# Nanobody mutations against ribosomal protein uS19

Target, small ribosomal subunit protein uS19 from Picrophilus torridus: MVAKRQVSVKSIKRKARKAQKAITGRAKEFSYRGHSLEELQNMELNELLPLLPARARRSYSRQMNHEQEKLYEKLLGDKENIKTHVRDLIVLPQFVGKTIELYNGNSYIKFEIKPEMIGHYLGEFALTRKEVKHSGPGVGATRSSKFLPLK

Starting nanobody, numbered sequentially along the chain: QVQLQESGGGLVQAGGSLRLSCAASGRLFPYATLGWYRQAPGKEREFVATILARSLTNYADSVKGRFTISRDNAKNTVYLQMNSLKPEDTAVYYCAASLRLNLRRGPTDEEGYTYWGQGTQVTVSS

Computed backbone of the complex, before any changes:
């Protein structure tokens, strides 16, 4: 018999809502290292990656596996119903505005990719039941810890 | 950061086939948008085909159904399979690459391609 303590769905939803609220509250004033979202989306990847956290640069220095490649393609294309199990793809500015359903080990968590998610792994926004025991998705890159340094 | 070199051009009779290859350098190649353009004598360079990722392809209307673009990221190579060739396909074919993932006017926007090869001649005789 598998007796398993359920992590509260309310707790998971509350952490997802906190991440979403923080991002929404900054959407109109988004700036990242002096660049607007549109500027970031139009950069060449070799110019963009140095602006991102080191983990994002390292992630895009490796060859993608097959599942990452399929998701990368869907995010850059016109696909409307994006469902995935891929949690370890770093959000690029070109993905912003897409809606995905990301499996967390129990259910698909639907969310829209927001500008403040850039440089984070997708999995940070669809916590697993085990991850609920750790800090939520409040970990921004050091250089993006303040989303409102407008100049 | 991307260097490109085409190969596989040559002389072929109408109705024939050729496969062009473009060898690329650079670790960002798998993420690049890759394309083929061509220029016939006395004409402006024109779009032929482009590929982003594995299967996001686009083709000029004049080559749809006859040409196929593909890529092999393990070999850092993009290909253009050209079937049912016509004399009007005669041109210098150029491989092009862009690290812009969101081209403003779509995959046919030539100005978004920063890296170009030297070109390979394709001649289709009647």
């Amino acid at each position: 018999m598998v007796a398993k303590r359920q992590v509260s769905v309310k707790s998971i939803k509350r952490k997802a809502r906190k991440a979403q609220k923080a991002i929404t509250g900054r959407a109109k004033e988004f700036s990242y290292r002096g660049h607007s979202l549109e500027e970031l989306q139009n950069m060449e990847l070799n110019e963009l990656l140095p602006l991102l956290p080191a983990r994002a640069r390292r992630s895009y220095s490796r060859q993608m596996n097959h599942e990452q490649e399929k998701l990368y393609e869907k995010l850059l294309g016109d696909k409307e119903n994006i469902k995935t199990h891929v949690r370890d793809l770093i959000v690029l500015p070109q993905f912003v505005g897409k809606t995905i359903e990301l499996y967390n080990g129990n259910s698909y968590i639907k969310f829209e990719i927001k500008p403040e998610m850039i440089g984070h792994y997708l999995g940070e926004f669809a916590l697993t039941r085990k991850e609920v025991k750790h800090s939520g998705p409040g970990v921004g890159a050091t250089r993006s810890s303040k989303f409102l340094p407008l100049k | 950061q991307v260097q490109l070199q085409e190969s596989g051009g040559g002389l072929v009779q109408a109705g024939g086939s050729l496969r062009l290859s473009c060898a690329a350098s650079g670790r960002l190649f798998p993420y690049a948008t890759l394309g083929w353009y061509r220029q016939a004598p006395g004409k402006e360079r024109e779009f032929v085909a482009t590929i982003l990722a594995r299967s996001l392809t686009n083709y000029a209307d004049s080559v749809k159904g006859r040409f196929t673009i593909s890529r092999d990221n393990a070999k850092n190579t993009v290909y253009l399979q050209m079937n049912s060739l016509k004399p009007e396909d005669t041109a210098v074919y150029y491989c092009a690459a862009s690290l812009r993932l969101n081209l403003r006017r779509g995959p046919t926007d030539e100005e978004g391609y920063t890296y170009w090869g030297q070109g390979t001649q394709v001649t289709v005789s009647s």

All structures and outcomes here are computational predictions, untested by experiment.

## The CDR loops along target residues 42 to 76

Step 1 introduced L99H+L101N+R104Y into CDR3 and was predicted to impair binding severely. Binder L99 had rested against target E44, L45 and N46, with a backbone hydrogen bond to L45, while binder L101 lay against target Y72 and Q94. The mutant could not be placed reliably, so the loss of these hydrophobic side chains was only a plausible cause.

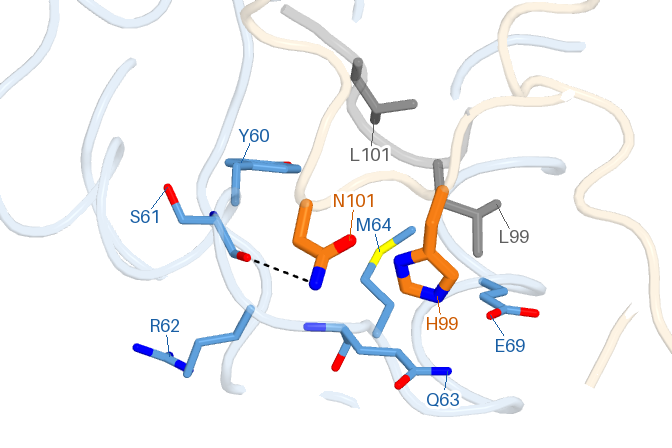
L99H and L101N near target Y60 to M64 and E69, with the old binder overlaid on the new pose, old side chains gray, new ones orange and target residues blue. The close-ups each come from a single predicted structure, whose polar contacts are dashed; the text goes by what most predictions agree on, which may be fewer bonds.

Step 2, P30Q+A53G+L103P, ranked better than the start and became the current lead. In CDR1, proline had made no lasting contact, whereas glutamine lay against target Q63 and M64 and hydrogen-bonded to the backbone of R62 and M64. Its amide probably suited that exposed backbone, though the effect was not isolated. In CDR2, G53 kept little of alanine's contact with target E73, and binder P103 had no stable partner.

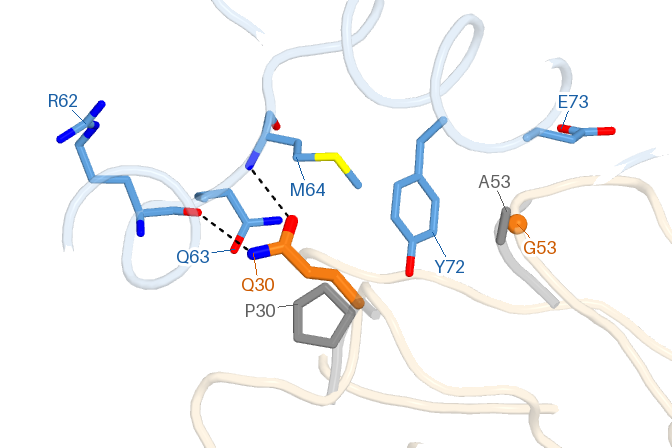
P30Q and A53G with target R62, Q63, M64, Y72 and E73.

In step 3, Q30R+R100N+R104Y was predicted to be neutral and was not kept. Binder R30 still bonded to the target M64 backbone and added a bond to Q63, suggesting that another hydrogen-bond donor could serve. In CDR3, N100 lost arginine's bond to the target N42 backbone, while binder Y104 reached target K15, A16 and A19 without net benefit.

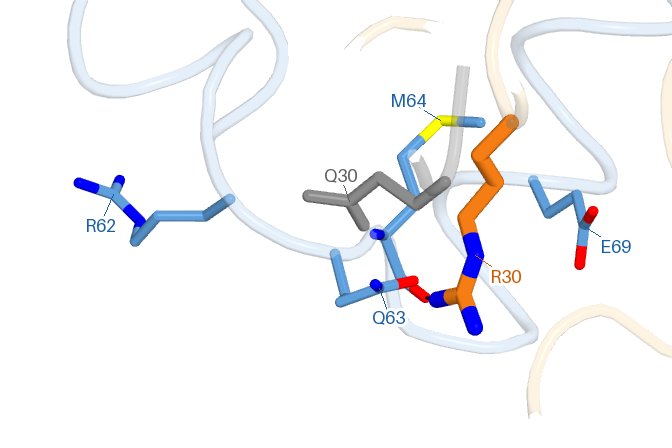
Q30R beside target R62, Q63, M64 and E69.

Step 4 combined Q30I+L99Y+N102Q and ranked far lower than the current lead. Binder I30 still touched target Q63 and M64, but its side chain could not hydrogen-bond. Binder Y99 kept the backbone bond to target L45 yet lost leucine's packing against L45 and N46, perhaps because the ring fitted poorly. The hydrogen bond from binder position 102 moved from target N42 to the Q94 backbone.

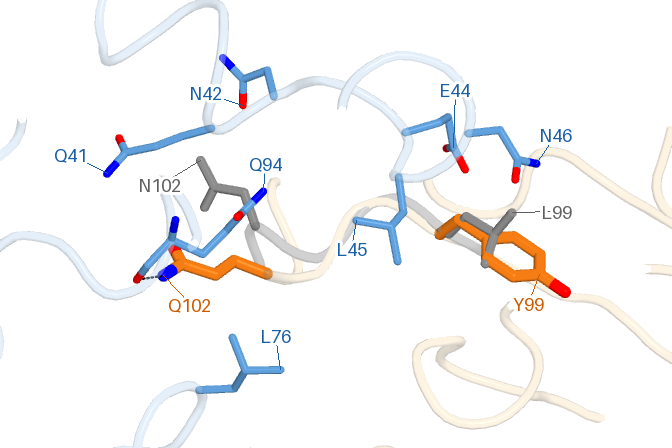
L99Y and N102Q with target N42, E44, L45, N46 and Q94.

Q30T+R104L+T114H, in step 5, was predicted to be tolerated, leaving the current lead in place. Binder T30 touched target Q63 without glutamine's backbone bonds, so those appeared dispensable here, possibly offset by a new bond from binder N76 to target Q63. Late in CDR3, H114 preserved threonine's hydrogen bond to target E44.

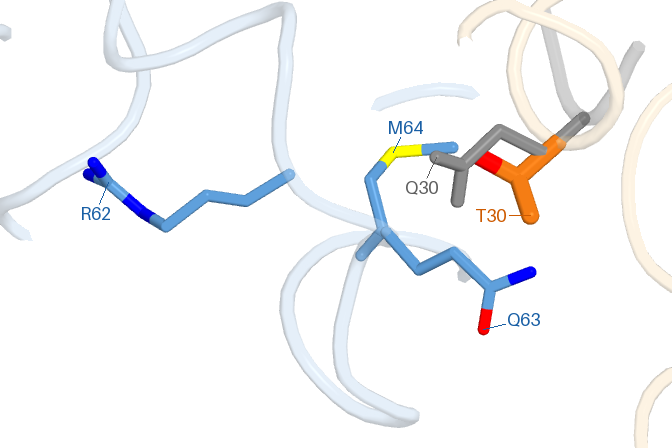
Q30T beside target R62, Q63 and M64.

Step 6, R27K+L28F+L52K, was predicted to be deleterious. In CDR1, F28 extended leucine's contacts with target N46 and L49 to L45 and Y60, while binder K27 lost a marginal contact with target S61. In CDR2, K52 still lay against target L76. Placing a charge beside that hydrophobic residue may have outweighed the added packing.

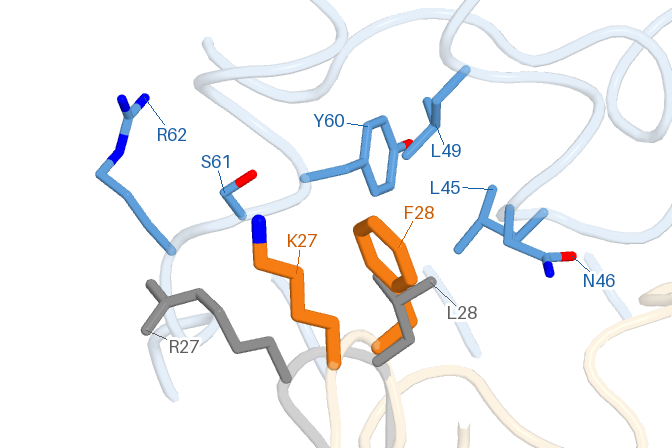
R27K and L28F with target L45, N46, L49, Y60 and S61.

## CDR2, CDR1 and the target helices beside them

Step 7 tested S55N+R100H+Y115H, which ranked worse. Binder S55 had hydrogen-bonded to target E73 through both backbone and side chain, and asparagine kept only the backbone bond. Binder H100 touched target N42 without arginine's hydrogen bond, and binder H115 lost faint contacts with target E44 and N46. Several small losses may have added up.

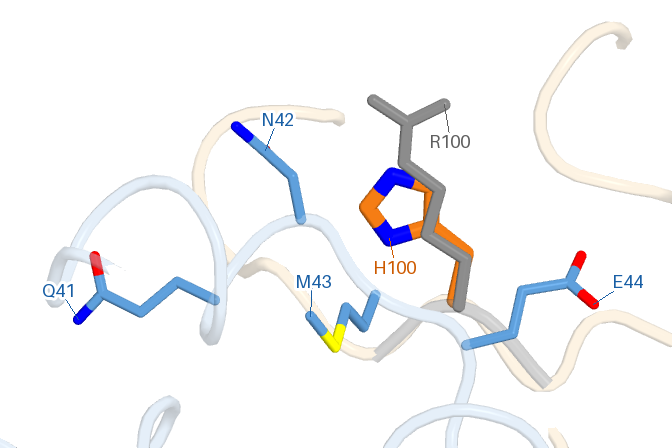
R100H beside target Q41, N42, M43 and E44.

In step 8, S55R+R100N+E110P was predicted to improve binding slightly and was carried forward. Arginine at binder position 55 reached further than serine, forming a salt bridge with target E73, a hydrogen bond to H66 and a contact with K70. Its charge complemented the glutamate, a possible source of the small gain. Binder N100 retained the bond to the target N42 backbone, and position 110 stayed out of contact.

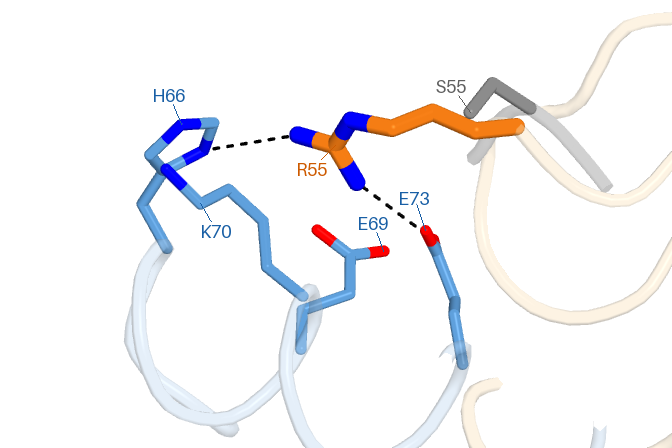
S55R with target H66, E69, K70 and E73, the old binder superimposed on the new pose.

Step 9, L28Y+L34F+G106P, was predicted to be beneficial and gave the next current lead. Binder Y28 covered target L45, N46 and L49 as leucine had, perhaps more fully with its broad ring. Binder F34 and P106 made no stable target contact but might have shaped their loops. Elsewhere, binder Q30 exchanged its bond to target R62 for one to E69, and binder L52 gained contact with target Y72.

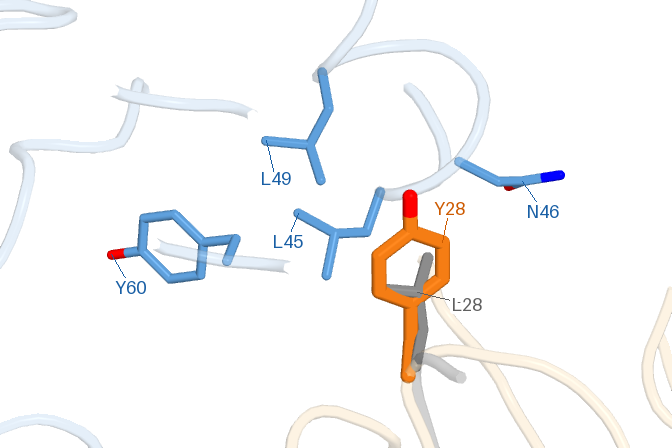
L28Y beside target L45, N46, L49 and Y60.

With R27L+L56Y+T114F, step 10 ranked far worse. In CDR2, Y56 added target E73 to leucine's contact with G77, but binder F114 could not replace threonine's hydrogen bond to target E44. Next to the mutated position 27, binder Y28 left target L45, N46 and L49 for S61 and R62. The uncovered patch and the lost polar partner were both plausible costs.

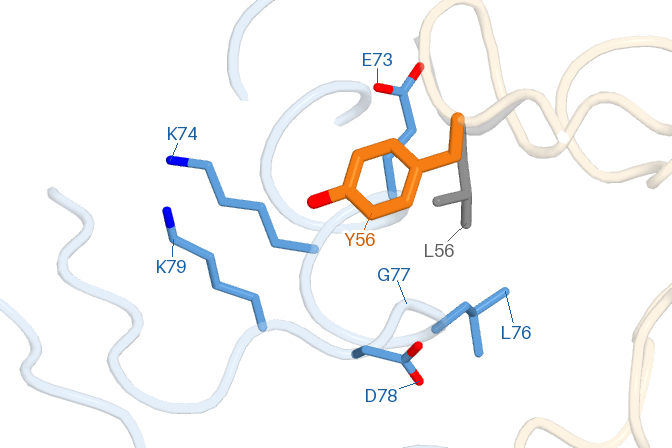
L56Y beside target E73, L76 and G77.

## CDR2 and CDR3 around target E69, Y72 and L76

Step 11 made R54G+N102Q+R104Y and was predicted to impair binding. Glycine removed the CDR2 salt bridge to target E69, although binder R71 formed one instead. Binder positions 102 and 104 gave up hydrogen bonds to target N42 and Q41 and moved toward target R14 and R17. That rearrangement apparently did not repay the lost contacts.

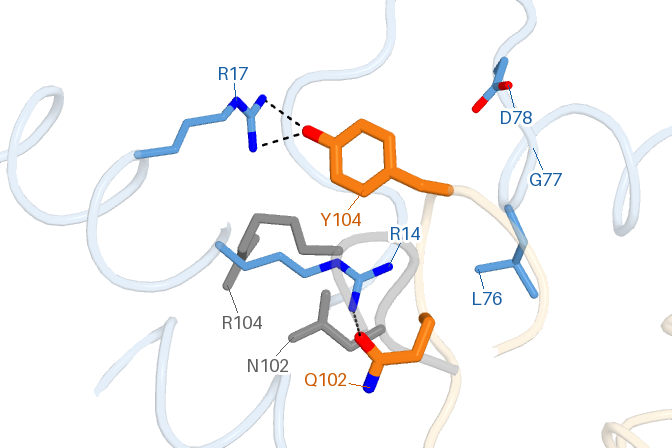
N102Q and R104Y with target R14, R17 and L76, the old binder overlaid on the new pose.

Y28V+G53Y+P103M, in step 12, was predicted to be strongly damaging. The short binder V28 reached only target L45, and binder M103 lost the contacts that proline by then made with target L76 and Q94. Binder Y53 pressed against target Y72, E73 and L76, where glycine had hardly engaged. Its bulk may have shifted the nanobody, since binder Q30 also lost its packing against target Q63 and M64.

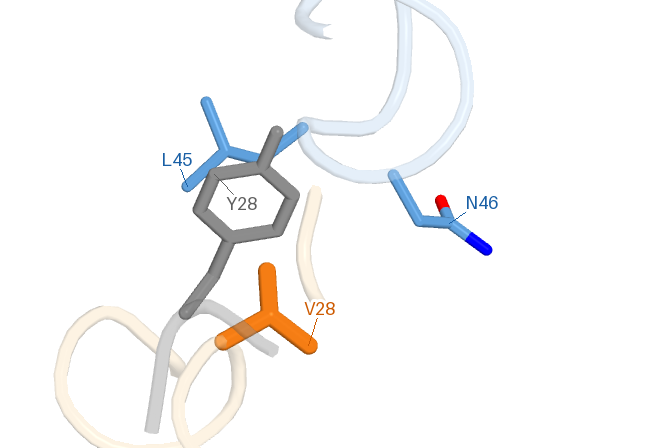
Y28V with target L45 and N46, the old binder superimposed on the new pose.

Step 13 restored three starting residues through R55S+N100R+P103L and ranked lower. Binder S55 kept hydrogen bonds to target E73 but not the salt bridge, and neighbouring binder R54 lost its own bridge to target E69. Binder L103 touched target L76 but no longer Q94. Position 100 held the same contacts, so the other two mutations seemed the likelier causes.

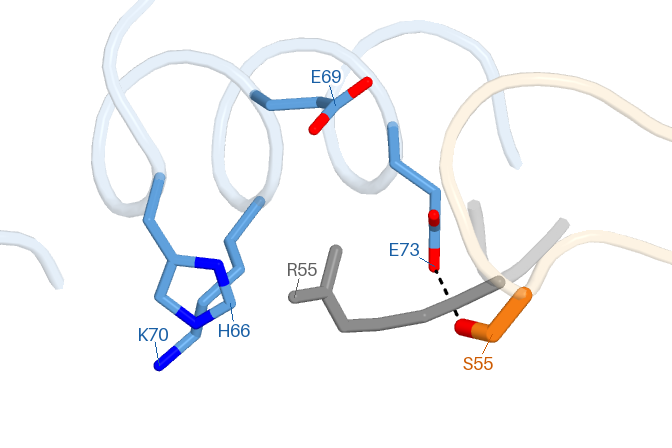
R55S beside target H66, E69, K70 and E73.

In step 14, Q30I+G53R+R54Q was predicted to be deleterious. Binder I30 lost all of glutamine's stable contacts, and binder Q54 offered target E69 a hydrogen bond in place of a salt bridge. Binder R53 lay against target Y72 and L76, while binder Y31 lost its backbone bond to that tyrosine and binder L52 its contact with it. As in step 12, a large residue at 53 seemed to disturb its neighbours.

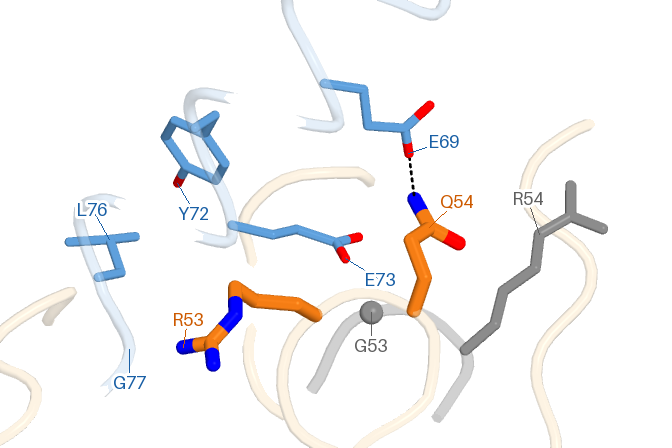
G53R and R54Q with target E69, Y72, E73 and L76, the old binder overlaid on the new pose.

Step 15, L56V+P103K+P106G, ranked worse than the current lead. Binder position 56 shifted from target G77 to E73. Binder K103 only grazed target L76 and left Q94, suggesting that a flexible, charged chain fitted there less well than proline's compact ring. Binder G106 made no lasting contact, though it may have loosened CDR3.

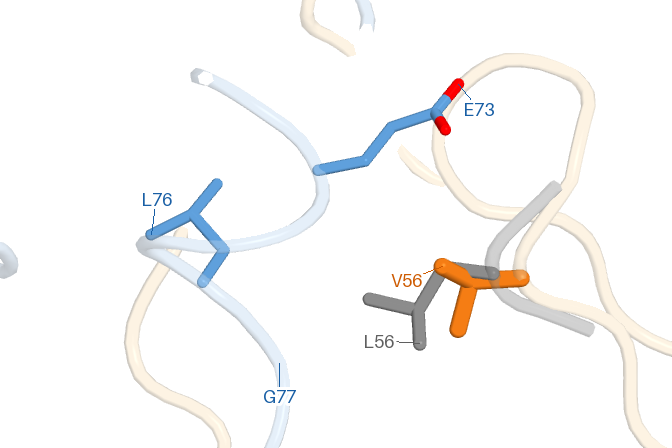
L56V beside target E73, L76 and G77.

## Polar contacts at target N42, E44 and E73

Step 16 brought Q30I+N100Q+T114R and was predicted to be damaging. Binder R114 formed salt bridges with target E44 and E47, and binder Q100 kept the bond to the target N42 backbone. Binder I30, however, touched only target Q63, forfeiting the hydrogen bonds to M64 and E69. Every design carrying I30 had ranked lower, which hinted at a preference for polarity there.

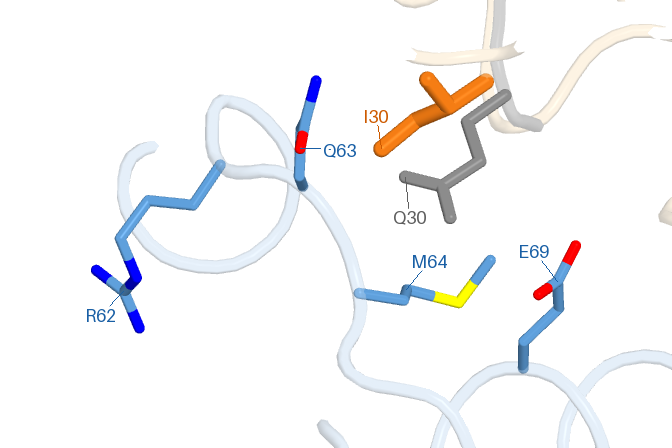
Q30I beside target R62, Q63, M64 and E69.

R55D+R105Y+T114S, in step 17, ranked level with the current lead and was not adopted. Binder D55 replaced the salt bridge to target E73 with a nearby like charge, yet kept its backbone bond. The contacts did not explain why this cost nothing overall, but arginine was evidently not essential. Binder S114 preserved the hydroxyl bond to target E44, and position 105 remained peripheral.

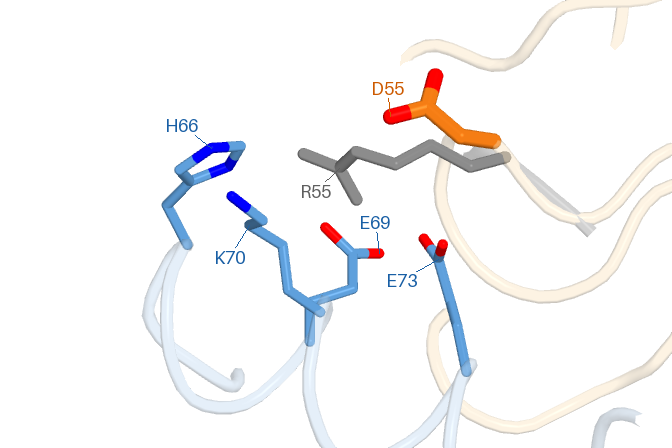
R55D beside target H66, E69, K70 and E73.

Step 18, R55N+L101T+N102Q, was predicted to be neutral, so the current lead stood. Binder N55 kept just the backbone bond to target E73. Binder T101 retained target L76 but lost L45, Y72 and Q94. New bonds from binder Q102 and N100 to the target Q41 backbone may have compensated.

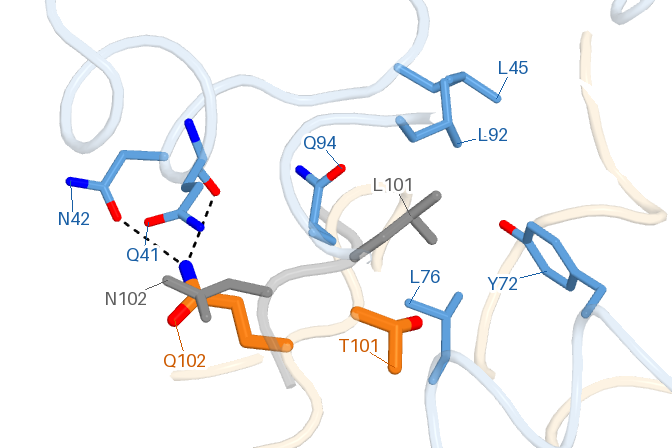
L101T and N102Q with target Q41, N42, L45, Y72, L76 and Q94.

## The whole interface

The best design came from step 9 and ranked far higher than the start, with a confidently predicted interface. It carried L28Y+P30Q+L34F+A53G+S55R+R100N+L103P+G106P+E110P.

Final sequence: QVQLQESGGGLVQAGGSLRLSCAASGRYFQYATFGWYRQAPGKEREFVATILGRRLTNYADSVKGRFTISRDNAKNTVYLQMNSLKPEDTAVYYCAASLNLNPRRPPTDPEGYTYWGQGTQVTVSS

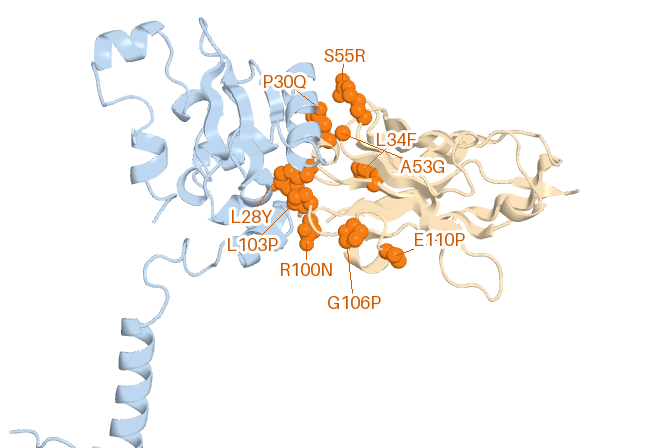
The final complex, with the target pale blue, the binder pale orange and side chains that differ from the start as orange spheres.

Because mutations always came in groups, the preferences at single positions remained inferences. The predictions favored hydrophobic cover for two target patches. Binder Y28, Y31 and L99 gathered around target L45, while binder L52, L101 and P103 covered the surface around target Y72 and L76. Leucine at 99 and proline at 103 were favored over every alternative tried, whereas 101 tolerated threonine. Y31 was never varied.

Around those patches, the predictions favored a polar residue such as glutamine at binder position 30, facing target Q63 and M64, and arginine at 54 for target E69. They also favored an amide at 102 for target N42 and an uncharged hydrogen-bonding side chain at 114 for target E44. Position 55 was more permissive, bonding to target E73 through its backbone with several different side chains.

The models disfavored designs with isoleucine at binder position 30, bulk in place of glycine at 53, a ring at 99, valine at 28, or lysine at 52 or 103 beside target L76. Added contacts were no guarantee of better predicted binding, especially when CDR1 lost its existing ones.